# Fitting a nanobody to the acidic loops and oily patches of a peptidase

Charged groups are costly to pull out of water, while oily groups prefer to be covered, and this site on a bacterial peptidase A2 domain-containing protein set the two side by side. A binder had to cover methionine, leucine and aromatic side chains without stranding the nearby carboxylates and loop backbone.

The target sequence: MGTFFQTIEIAASLSGPFEAIEVLVDTGASYTWIPSPALSRLDTVPLFREQFILADGSIIEREATQIVVRLKDRSLFTICIYGDEGSMPLLGAVTLEEFGLGVDPINKRLIRVPLYLV

The starting nanobody (VHH): QVQLQESGGGLVQAGGSLRLSCAASGTISSSNSPGWYRQAPGKEREFVATIFSNGITYYADSVKGRFTISRDNAKNTVYLQMNSLKPEDTAVYYCAVRTVRGNVIKYWGQGTQVTVSS

Numbering runs sequentially along each chain, with no antibody scheme. All structures and binding outcomes here were computer predictions, and none was measured.

In the starting model, the binder's F47, T50 and F52 lay along the target loop from E85 to M88, while N54 and I56 in CDR2 met target F5 and E22. In CDR3, R98 and R101 formed salt bridges with target D84 and D26, and V100, N103 and V104 added packing. A script chose the mutations, and each mutant was compared with the parent sequence, meaning the best design up to that point.

## 1. F52->G

F52->G seemed to hurt predicted binding. The phenylalanine ring had rested on target S87 and M88, and the mutant had no reliable pose. Glycine has no side chain, so it probably left that stretch of loop uncovered.

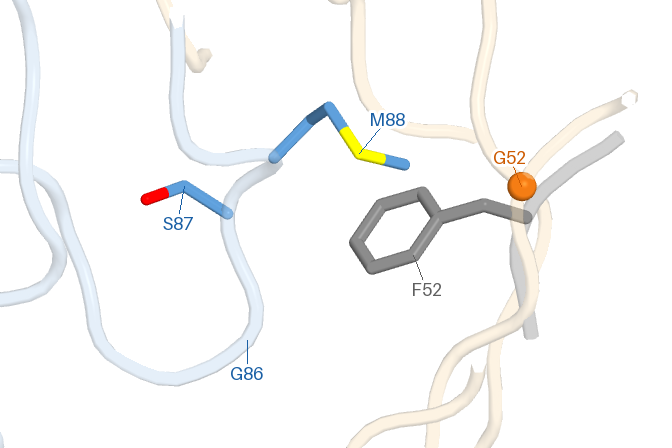
F52->G near target G86, S87 and M88, with the old side chain gray, the new residue orange and target residues blue. In every panel, a dashed line is a polar contact in that particular model; some don't hold up in repeat predictions, and the text doesn't count them.

## 2. Y58->F

I read Y58->F as a loss for predicted binding. The mutation removed only a hydroxyl from a CDR2 residue that had no lasting contact with the target. The mutant could not be placed with confidence, and the contacts offered no explanation.

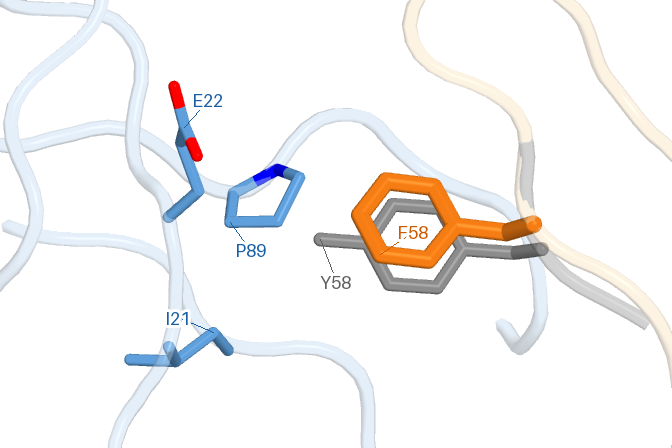
Y58->F with target I21, E22 and P89.

## 3. Y58->L

The binder carrying Y58->L underperformed the parent sequence in modelled binding. Leucine exchanged a flat ring for a branched aliphatic chain. With no steady tyrosine contact to lose and an uncertain new pose, the cause stayed unclear.

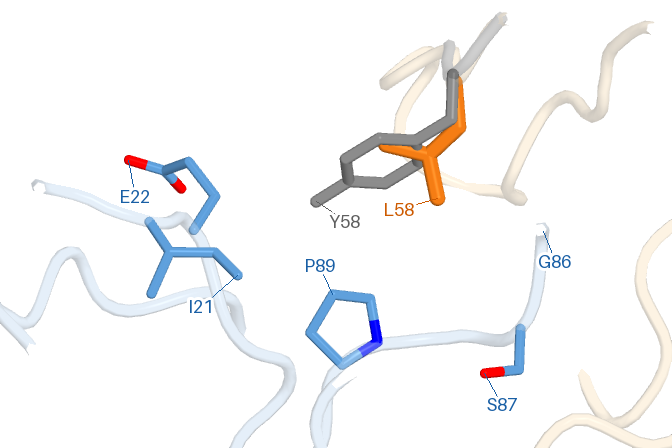
Y58->L with target I21, E22, S87 and P89.

## 4. N54->I and R101->H

Predicted affinity decreased after N54->I and R101->H. Binder N54 had leaned on target F5, while binder R101 had paired with target D26 and touched G28. The mutant's placement was unresolved. Histidine is shorter than arginine and mostly neutral, so a lost salt bridge was plausible, but the two mutations could not be separated.

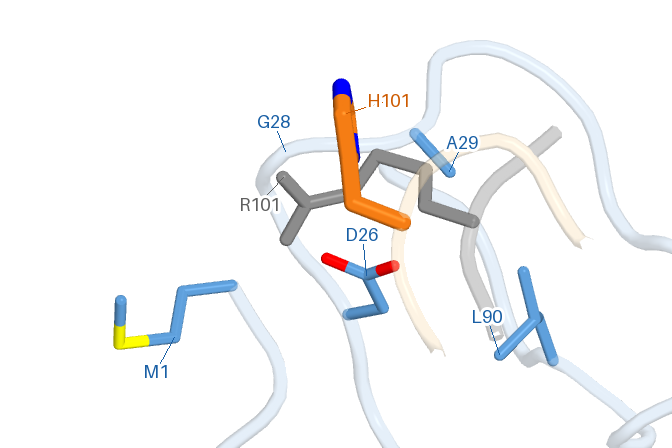
R101->H with target M1, D26, G28 and L90.

## 5. Y58->F and G102->K

With Y58->F and G102->K, predicted binding weakened. Binder Y58 had no regular partner, and G102 in CDR3 had only grazed target W33 and I60. No dependable pose emerged. Since Y58->F had already been unfavorable alone, the lysine's share was unknown.

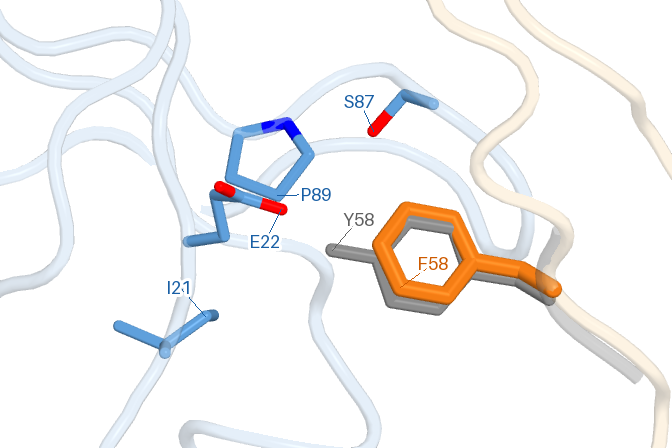
Y58->F in the double mutant, with target I21, E22, S87 and P89.

## 6. F52->Y and G102->H

The mutant with F52->Y and G102->H was expected to keep roughly the affinity of the parent sequence, which stayed in place. Tyrosine retained the kind of ring that had covered target S87 and M88, while histidine added bulk where glycine had brushed target W33 and I60. The pose was too uncertain to show how either fitted, and their effects might have cancelled.

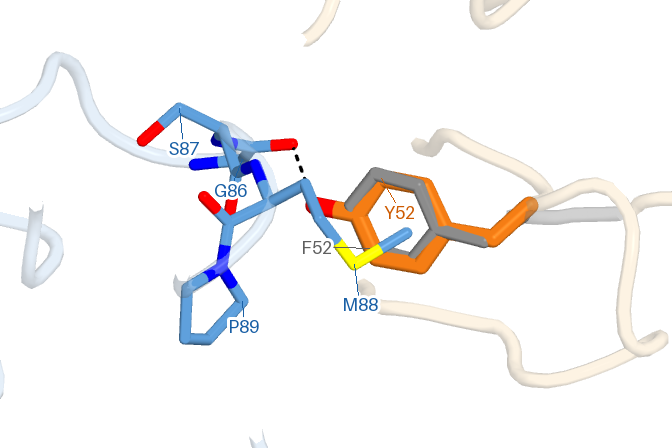
F52->Y with target G86, S87, M88 and P89.

## 7. Y58->W

Y58->W seemed to matter little for predicted binding and was not kept. Tyrosine had made no stable contact, and the tryptophan mutant had no trustworthy placement. That such a large ring was tolerated argued against simple crowding here.

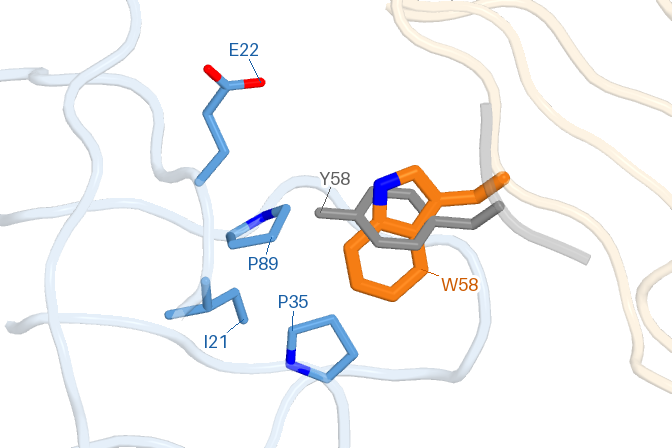
Y58->W with target I21, E22, P35 and P89.

## 8. F52->V and V100->Y

As I saw the prediction, F52->V with V100->Y was a loss for binding. Both original binder residues had pressed against target M88, with the phenylalanine also reaching S87. Shrinking one and enlarging the other may have spoiled the fit around the methionine, though no clear pose was available to show it.

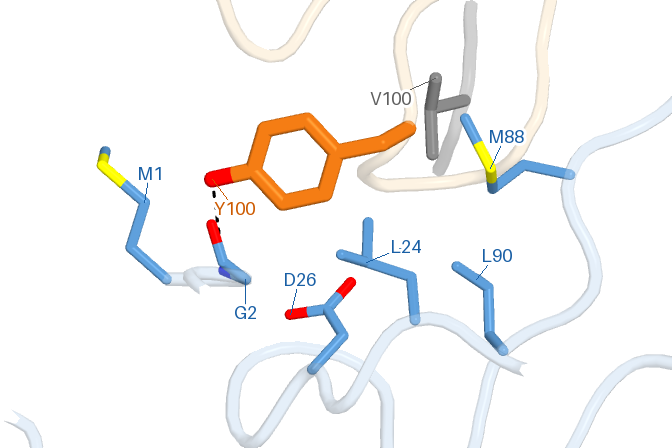
V100->Y with target M1, L24, D26, M88 and L90.

## 9. F52->V

Carrying F52->V alone, the binder fell short of the parent sequence in computed binding. Its pose was again unsettled. Valine is hydrophobic but short, so this result and the glycine mutant together suggested that covering target S87 and M88 took the reach of a ring.

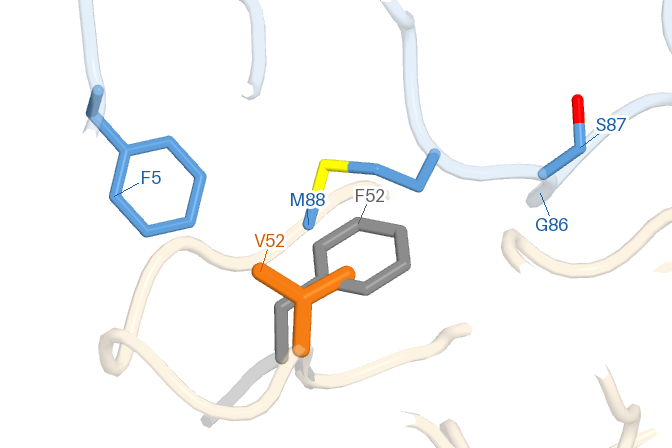
F52->V laid onto the pose of the parent sequence, with target F5, G86, S87 and M88.

## 10. Y58->V

Following Y58->V, predicted affinity increased, and this mutant became the parent sequence. Neither tyrosine nor valine held a steady contact with the target, so the contacts did not explain the gain. Valine is branched close to the backbone and favors strands, unlike the other residues tried here, so it may have steadied the edge of CDR2.

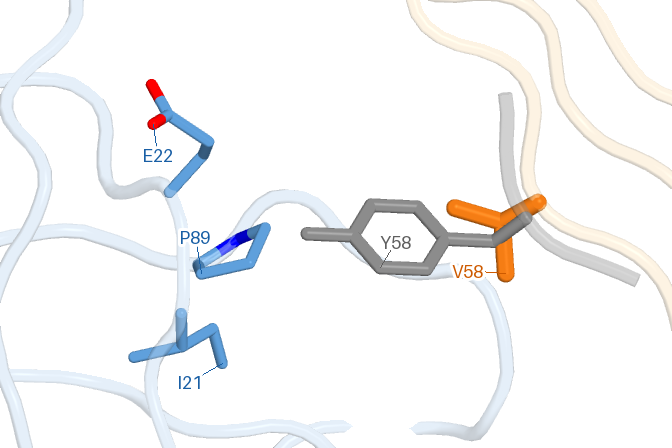
Y58->V with target I21, E22 and P89.

## 11. I56->R and N103->G

With I56->R and N103->G, predicted binding improved greatly, and both mutations joined V58 in the parent sequence. Binder I56 had merely rested against target E22. Arginine kept that packing and added a salt bridge, giving the carboxylate a charged partner.

In CDR3, N103 had lain against target S87, whereas glycine only skimmed target D84 and S87. The neighboring binder G102 gained a backbone hydrogen bond to target R62, perhaps because a second glycine let the loop bend differently. Either mutation, or both, could have produced the gain.

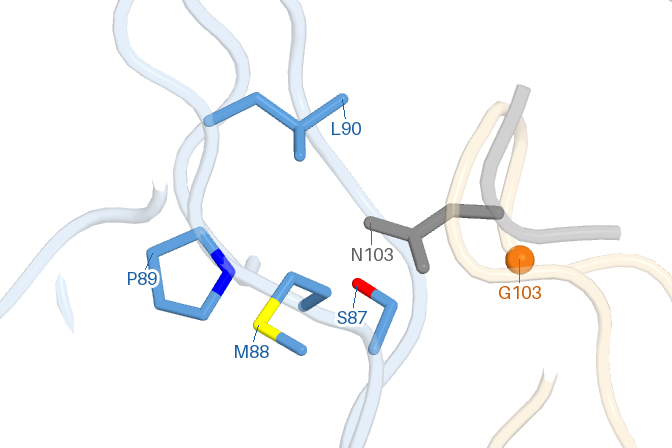
N103->G with target S87, M88, P89 and L90.

## 12. N54->M

The N54->M mutant was predicted to lose a great deal of affinity. In the parent sequence, N54 both touched target F5 and hydrogen-bonded to target E22. Methionine kept the first contact but could not supply the second. The pose also shifted, and binder F52 came away from target P89. Packing alone apparently could not replace the amide.

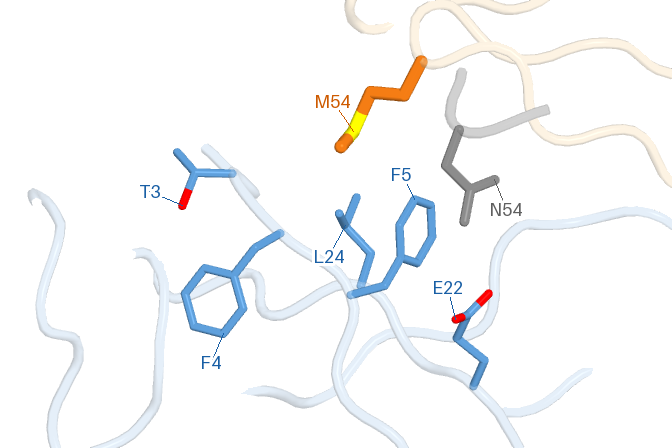
N54->M with target T3, F5, E22 and L24.

## 13. N54->S

N54->S appeared to hurt predicted binding badly. The asparagine's contacts with target F5 and E22 gave way to an ill-defined pose. Serine can donate a hydrogen bond but is shorter, so the position seemed to need asparagine's length as well as its polarity.

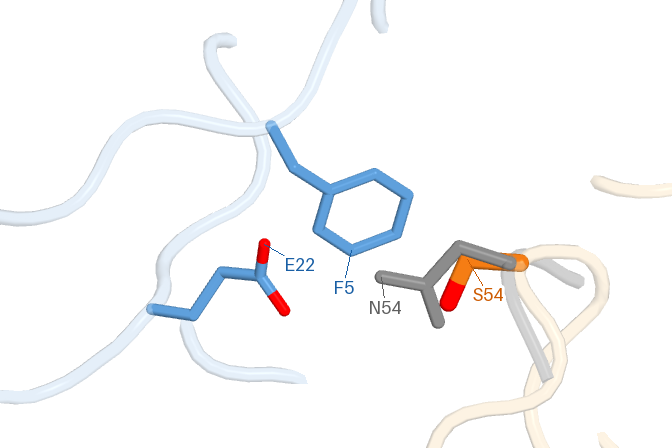
N54->S laid onto the pose of the parent sequence, with target F5 and E22.

## 14. I105->V

I counted I105->V as a large gain for predicted binding, and it was carried into the parent sequence. Neither residue at this CDR3 position touched the target consistently, but contacts changed elsewhere. Binder V100 gained a backbone-to-backbone hydrogen bond with target M88, and binder R56 settled against target F5 and M88. Meanwhile, binder T50 left target G86, and binder F52 left target S87 and P89.

Trimming one carbon may have let CDR3 sit differently, concentrating the interface on the methionine. A backbone hydrogen bond suits such a loop because it satisfies polar groups that lose water on binding.

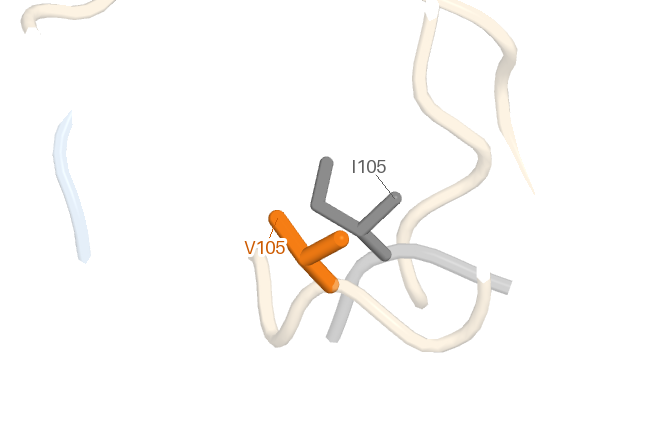
I105->V, with no target residue close enough to be drawn.

## 15. F52->V and G102->F

The binder with F52->V and G102->F fell far behind the parent sequence in modelled binding. Binder F52 had covered target M88, and binder G102 had by now formed a backbone-to-backbone hydrogen bond with target D84. The mutant found no convincing pose. A bulky ring might have distorted the glycine pair in CDR3, but F52->V had already hurt on its own, so the blame could not be divided.

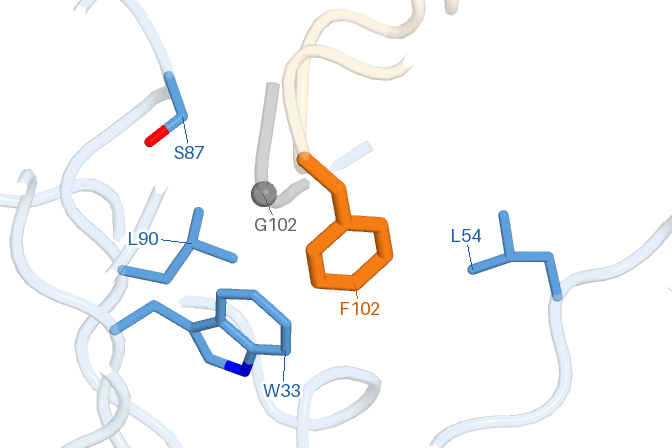
G102->F with target W33, L54, S87 and L90.

## 16. F52->W

Computed affinity dropped after F52->W. Tryptophan kept the contact with target M88 and added S87, while binder T50 and V104 regained target G86 and L54, respectively. However, binder R56 lost its hold on target M88. The larger ring may have disturbed the packing around that methionine, and touching more of the target did not compensate.

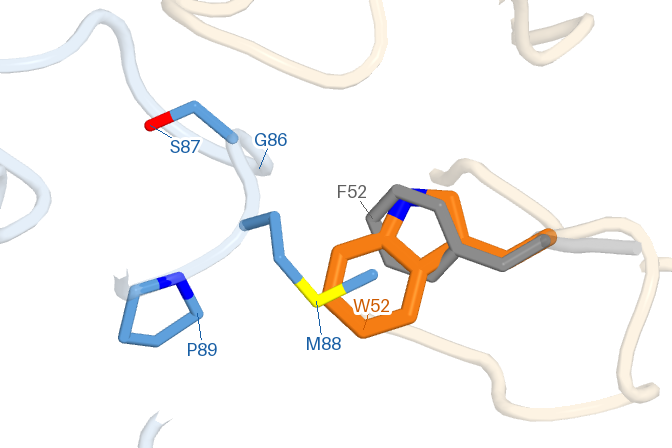
F52->W with target G86, S87, M88 and P89.

## 17. R56->D

With R56->D, predicted binding held about steady, and the parent sequence kept its arginine. That arginine had lain against target F5 and M88 and formed a salt bridge with target E22. Aspartate made only glancing contact with target F5, while binder T50 returned to target G86.

The contacts did not readily explain why a charge reversal cost so little. The salt bridge appeared dispensable in this background, a reason for caution in crediting it with the gain in mutant 11.

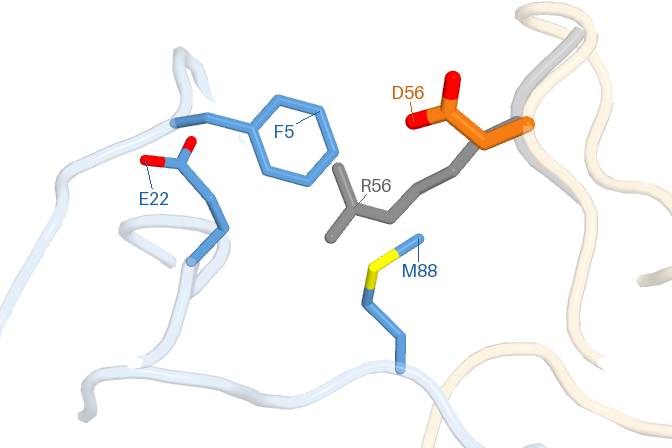
R56->D with target F5, E22 and M88.

## 18. V100->M and V104->K

The mutant with V100->M and V104->K was expected to lose affinity and was set aside. Binder M100 preserved the packing and backbone hydrogen bond with target M88 but lost valine's contact with target M1. Binder K104 still lay against target I60, and binder K106 gained a salt bridge with target D56. The lost packing, or a charge placed beside an oily residue, may have outweighed that new pair, though neither mutation was tested alone.

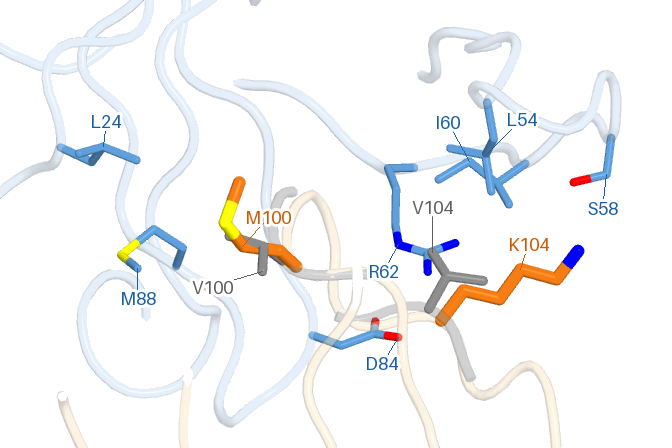
V100->M and V104->K with target L54, I60, R62, D84 and M88.

## What the predictions favored

The best design carried I56->R, Y58->V, N103->G and I105->V. Its predicted binding was far better than that of the starting nanobody, and its interface was modelled with confidence.

The final sequence: QVQLQESGGGLVQAGGSLRLSCAASGTISSSNSPGWYRQAPGKEREFVATIFSNGRTVYADSVKGRFTISRDNAKNTVYLQMNSLKPEDTAVYYCAVRTVRGGVVKYWGQGTQVTVSS

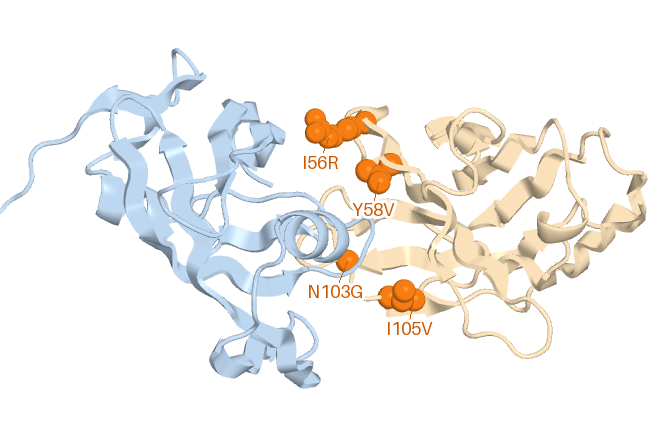
The whole final complex, with the target pale blue, the binder pale orange and the side chains that differ from the start as orange spheres.

The predictions favored an interface built around target M88, with binder F52, R56 and V100 packed against it. Binder V100 and G102 also bonded, backbone to backbone, with target M88 and D84. Around that center, binder F47 covered target E85 and G86, binder R98 hydrogen-bonded to the backbone of target G86, binder R101 paired with target D26, and binder V104 met target I60. None of those four binder residues was mutated alone, so their importance was inferred mainly from structure.

On the binder, position 52 did best with a medium aromatic ring, since glycine, valine and tryptophan all lost ground. Position 54 favored asparagine, with its mix of packing and hydrogen bonding, and methionine and serine were costly there. Position 56 accepted either charge. Valine was preferred at 58 and 105, although neither held the target directly.

In CDR3, the favored combination was compact hydrophobic residues at 100 and 104, arginine at 101 and glycines at 102 and 103. Added bulk or charge at 100, 102 or 104 mostly accompanied weaker predicted binding, though always alongside a second mutation. The clearest things to avoid were resizing the ring at 52 and giving up the amide at 54.